The target is a cadherin domain of human Cadherin-23.

Target sequence: HFFDTYLLISEDTPVGSSVTQLLAQDMDNDPLVFGVSGEEASRFFAVEPDTGVVWLRQPLDRETKSEFTVEFSVSDHQGVITRKVNIQVGDVNDNAPTF

Starting antibody Fv, numbered sequentially along each chain: VH: QVQLVQSGAEVKKPGASVKVSCKASGYTFTGSTLNWMRQAPGQGLEWMGWIIPYADFAKYADKFQGRVTFTLDTSISTAYMELSRLRSDDTAVYYCARRLRGIRLADDYWGQGTLVTVSS VL: DVVMTQSPLSLPVTLGQPASISCRSSQSIDPSKPLNLLHWYLQKPGQSPQLLIYKISNRFSGVPDRFSGSGSGTDFTLKISRVEAEDVGVYYCMQVTVYSATFGQGTKLEIK

All structures and binding effects described here are computed, and none is measured.

## Step 1: Alanine in CDR-H2

Is heavy-chain A55→L likely to strengthen binding?

Result: No, it probably weakens it. The alanine rests against target A46, and its backbone hydrogen-bonds to target R57. With leucine, the antibody cannot be placed reliably, which suggests there is little room for a larger side chain. The starting antibody remains the working design.

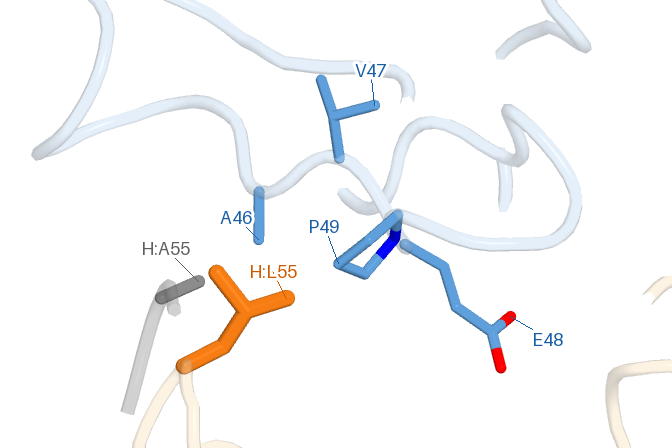
Heavy-chain A55→L near target A46, V47, E48 and P49, with the old side chain gray, the new one orange and the target blue. These views use one predicted model apiece and draw its polar contacts as dashes; some don't hold up in repeat predictions, and the text doesn't count them.

## Step 2: Tryptophan in CDR-H2

Should heavy-chain W50→R be avoided?

Result: Yes, predicted binding drops sharply. The tryptophan lies against target W55, while the arginine variant has no dependable binding geometry. A flexible, charged side chain is probably a poor substitute for that broad aromatic surface.

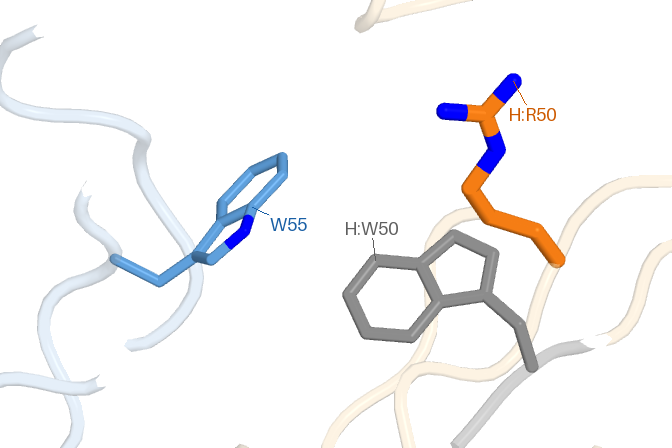
Heavy-chain W50→R beside target W55.

## Step 3: Three loops

What consequence does heavy-chain S32→N/I103→T with light-chain V98→M have?

Result: Modelled binding becomes much weaker. Beforehand, heavy-chain S32 grazes target P49 and D50, heavy-chain I103 leans on target T51, and light-chain V98 meets target W55. The variant's contacts are uncertain. Disturbed hydrophobic packing is plausible, but no single swap can be blamed.

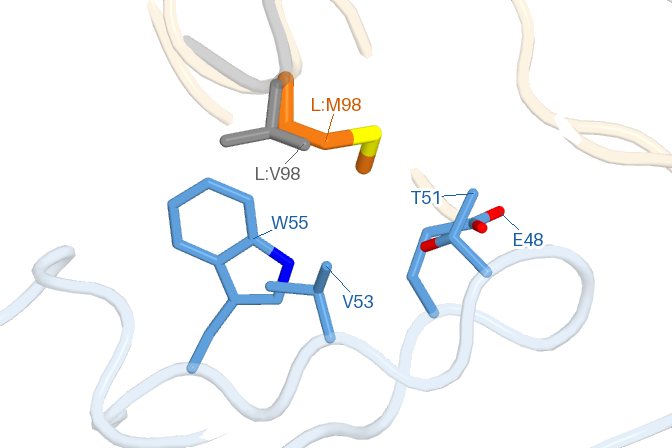
Light-chain V98→M near target E48, T51, V53 and W55.

## Step 4: Rings and charges

What's the binding outcome of heavy-chain Y54→F/R101→Y/L105→R?

Result: A large predicted reduction. In the working design, Y54 hydrogen-bonds to the backbone of target V36, R101 touches target P31 and forms a salt bridge with target D50, and L105 skims target T51. The swaps remove a hydroxyl and relocate a positive charge, but no trustworthy complex emerges to show which change matters.

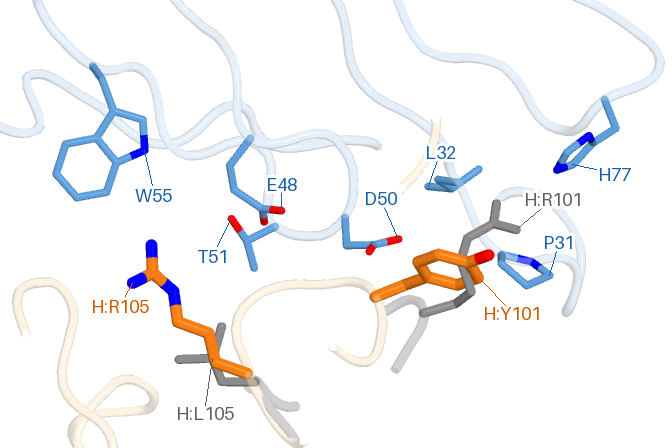
Heavy-chain R101→Y/L105→R, overlaid on the earlier pose, near target P31, D50 and T51.

## Step 5: Threonine in CDR-H1

Is heavy-chain T33→H likely to strengthen binding?

Result: No, it probably weakens it greatly. The threonine hydrogen-bonds to target E48, whereas the histidine variant finds no convincing placement. Histidine can also form hydrogen bonds, so its bulk or shape may be the problem.

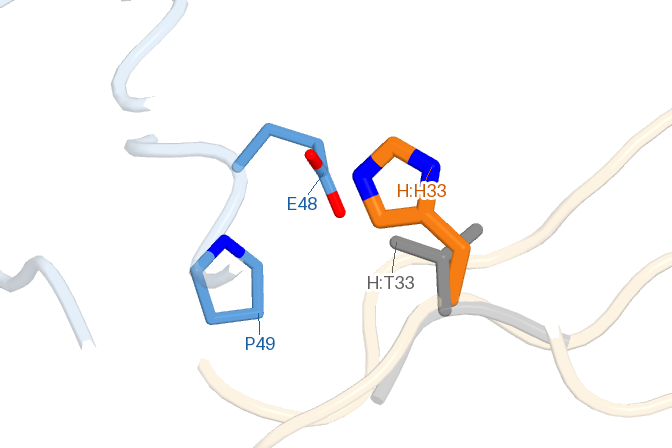
Heavy-chain T33→H, overlaid on the earlier pose, beside target E48 and P49.

## Step 6: Glycine in CDR-H1

Should heavy-chain G31→D be avoided?

Result: No, it boosts predicted binding and enters the working design. Glycine only brushes target P49 and D50, while aspartate settles against target V33. Heavy-chain Y54 gains packing with target V36 and V47, plus a hydrogen bond to the V47 backbone.

These gains apparently outweigh two losses: the hydrogen bond from heavy-chain T33 to target E48, and the salt bridge from heavy-chain R101 to target D50. Since valine is nonpolar, aspartate's reach may matter more than its charge.

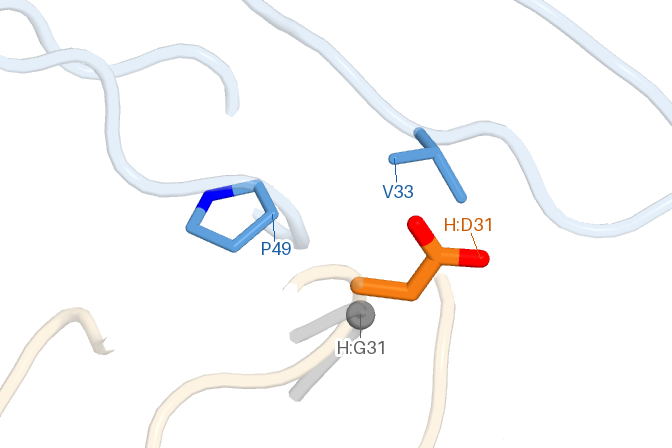
Heavy-chain G31→D with target V33 and P49.

## Step 7: A charge in CDR-H1

What does heavy-chain T33→R do to binding?

Result: Computed binding becomes far weaker. The threonine now makes only light contact with target E48, P49 and D50. Arginine might seem a natural partner for those acids, yet it yields no reliable complex. As with histidine, crowding is a reasonable inference.

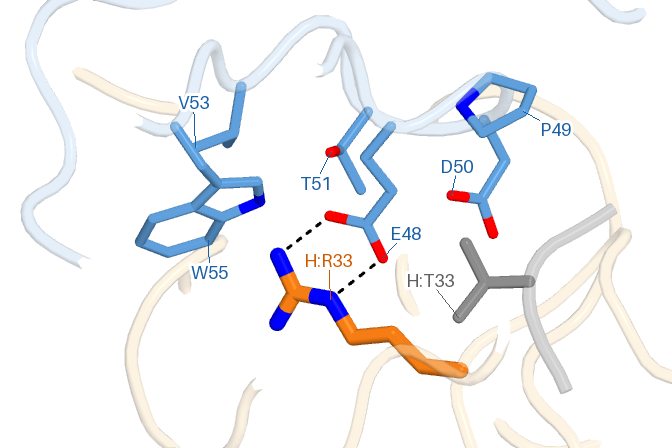
Heavy-chain T33→R near target E48, P49, D50 and T51.

## Step 8: Aspartate in CDR-H2

What's the binding outcome of heavy-chain D56→Y?

Result: A predicted improvement, which is carried forward. Both residues merely graze target R57, so the contacts do not explain the gain.

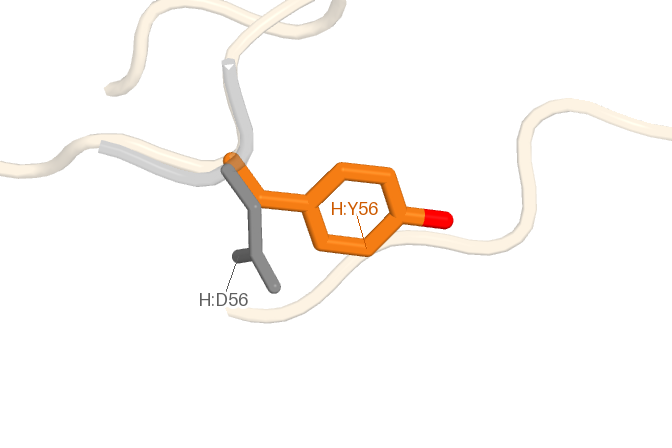
Heavy-chain D56→Y, with no target residue close enough to draw.

## Step 9: Polar swaps on both chains

Is heavy-chain Y54→S/R101→H with light-chain T97→D likely to strengthen binding?

Result: Yes, likely, and all three swaps join the working design. Where heavy-chain R101 rests on target P31, histidine nestles against target P31, V33 and D50 and hydrogen-bonds to the backbone of target L32. A compact ring with polar nitrogens seems suited to this mixed surface.

Heavy-chain position 54 trades a faint contact with target V36 for faint ones with V47 and P49. Light-chain position 97 has no lasting contact either way. Heavy-chain I52 and A55 gain packing with target V47 and A46 respectively, while light-chain L35 loses its packing with target Q21. The individual contributions cannot be separated.

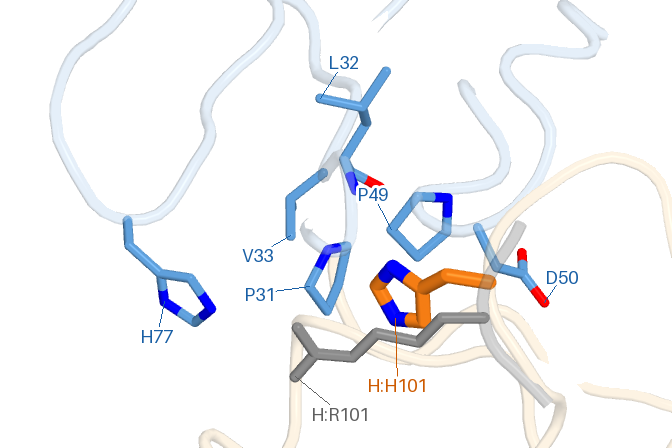
Heavy-chain R101→H among target P31, L32, V33 and D50.

## Step 10: Hydrophobic swaps

Should heavy-chain F57→L/G102→L with light-chain L35→F be avoided?

Result: Yes, expected binding falls steeply. Heavy-chain F57 covers target A46, W55 and R57, heavy-chain G102 shares a backbone-to-backbone hydrogen bond with target D50, and light-chain L35 just reaches target Q21. The variant cannot be positioned with confidence. Lost aromatic surface or a crowded loop could be responsible.

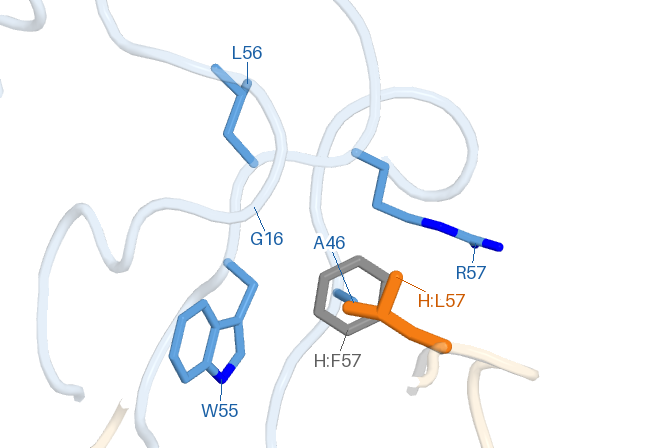
Heavy-chain F57→L beside target A46, W55 and R57.

## Step 11: Glycine in CDR-H3

What consequence does heavy-chain G102→S have on its own?

Result: Predicted binding becomes much weaker. The backbone hydrogen bond to target D50 disappears, and serine only skims target P31. New packing between heavy-chain R104 and target T51 does not compensate. Glycine probably permits a close approach or backbone shape that even a small side chain hinders.

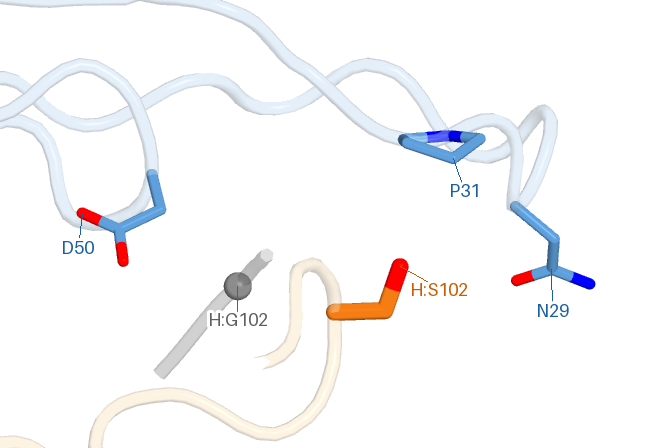
Heavy-chain G102→S near target N29, P31 and D50.

## Step 12: Nonpolar side chains

What's the binding outcome of heavy-chain K59→V/H101→F with light-chain V98→M?

Result: A large computed reduction. Heavy-chain V59 still meets target W55 but lacks lysine's hydrogen bond to the backbone of target G16. Heavy-chain F101 gives up histidine's contacts, including the bond to target L32, and only brushes target E48 and T51. Light-chain M98 replaces packing against target W55 with glancing contact there and at target S18.

Despite some new contacts elsewhere, heavy-chain R99 loses its salt bridge to target E48, and hydrogen bonds from heavy-chain G102 to target D50 and light-chain Y99 to target S18 vanish. These polar losses may explain the decline.

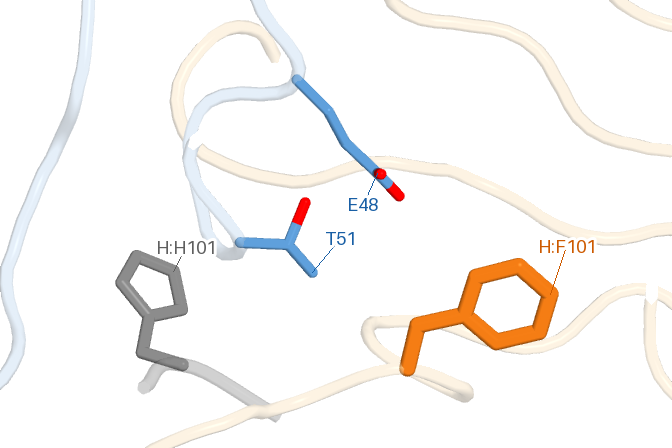
Heavy-chain H101→F near target E48 and T51, with the old binder overlaid on the new pose.

## Step 13: Redistributing charge

Is heavy-chain D31→N/Y56→E/H101→R likely to strengthen binding?

Result: No, it probably weakens it. Position 31 still rests on target V33, and position 56 still grazes target R57. Arginine at 101 keeps target P31 but loses the packing with V33 and D50 and the bond to L32. This hints at histidine's value without isolating it.

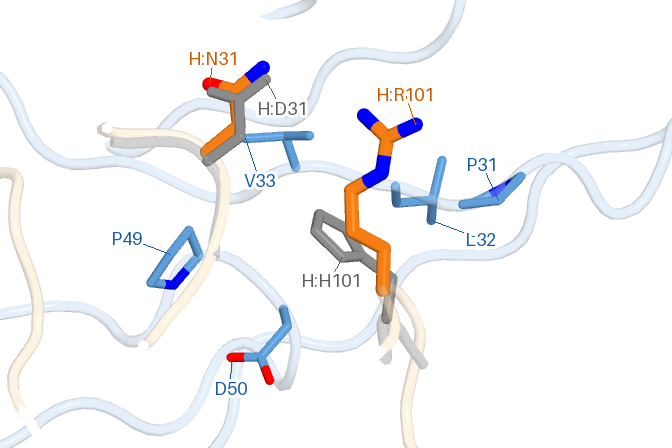
Heavy-chain D31→N/H101→R with target P31, L32, V33 and D50.

## Step 14: CDR-H2, H3 and L3

Should heavy-chain S54→M/L105→Q with light-chain Y99→D be avoided?

Result: Yes, modelled binding drops greatly. Light-chain Y99 hydrogen-bonds to target S18 and lies against target W55, whereas aspartate scarcely reaches W55. The two heavy-chain positions, previously marginal, now pack against target P49 and D50 respectively.

The antibody also shifts. It gains other contacts at target P49 and D50, but heavy-chain D31, T33 and I52 lose theirs with target V33, D50 and V47. Losing the tyrosine is one plausible cause.

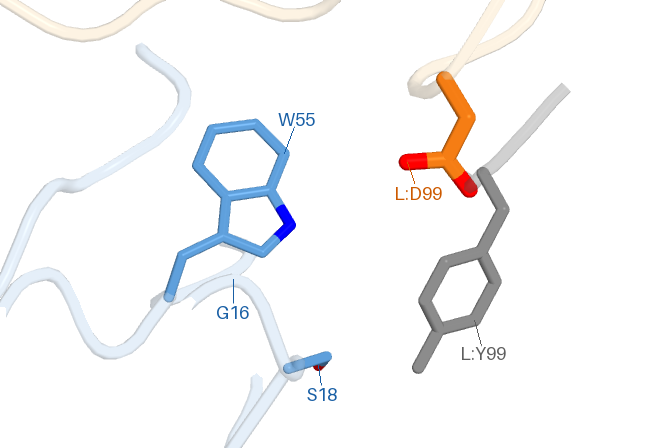
Light-chain Y99→D near target G16, S18 and W55.

## Step 15: Larger side chains

What does heavy-chain D31→E/G102→Y with light-chain L35→Y do to binding?

Result: It is predicted to become far weaker. Heavy-chain E31 retains target V33. Light-chain Y35 turns a faint contact with target Q21 into a hydrogen bond and packing, and also meets target V53. However, heavy-chain Y102 exchanges the backbone bond with target D50 for packing against P31, and heavy-chain H101 loses its bond to target L32. Given step 11, replacing the glycine is the likeliest cause.

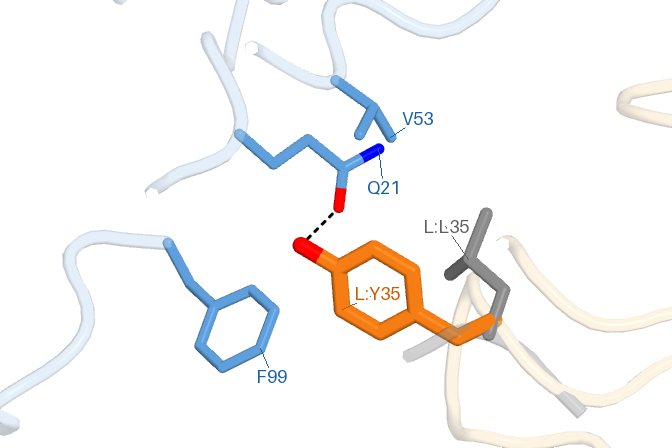
Light-chain L35→Y beside target Q21 and V53.

## What this target wants

The best design comes from step 9 and carries heavy-chain G31→D/Y54→S/D56→Y/R101→H with light-chain T97→D. It is predicted to bind far better than the start, through a confidently modelled interface.

Final sequence: VH: QVQLVQSGAEVKKPGASVKVSCKASGYTFTDSTLNWMRQAPGQGLEWMGWIIPSAYFAKYADKFQGRVTFTLDTSISTAYMELSRLRSDDTAVYYCARRLHGIRLADDYWGQGTLVTVSS VL: DVVMTQSPLSLPVTLGQPASISCRSSQSIDPSKPLNLLHWYLQKPGQSPQLLIYKISNRFSGVPDRFSGSGSGTDFTLKISRVEAEDVGVYYCMQVDVYSATFGQGTKLEIK

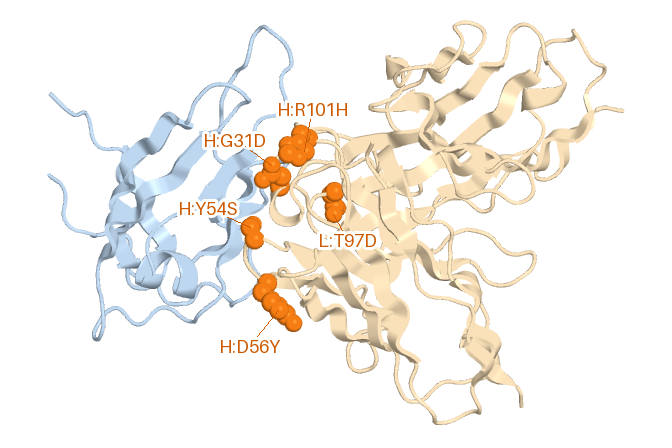
The final complex, with the target pale blue, the binder pale orange and the changed side chains as orange spheres.

The predictions favor aromatic and hydrophobic packing around target W55, supplied by heavy-chain W50 and F57 and light-chain V98 and Y99. Hydrogen bonds from heavy-chain K59 to target G16 and from light-chain Y99 to target S18 border this patch. Heavy-chain I52 and the small A55 cover target A46 to E48.

Around target D50, they favor a compact, polar heavy-chain T33, a glycine at heavy-chain 102, and a positive heavy-chain R99 that pairs with target E48 and D50. Heavy-chain D31 and H101 extend the interface onto target P31 to V33.

They argue against bulk at heavy-chain 33 or 55, a side chain at heavy-chain 102, and removing aromatic rings around target W55. New packing elsewhere is not expected to make up for breaking the backbone hydrogen bond with target D50.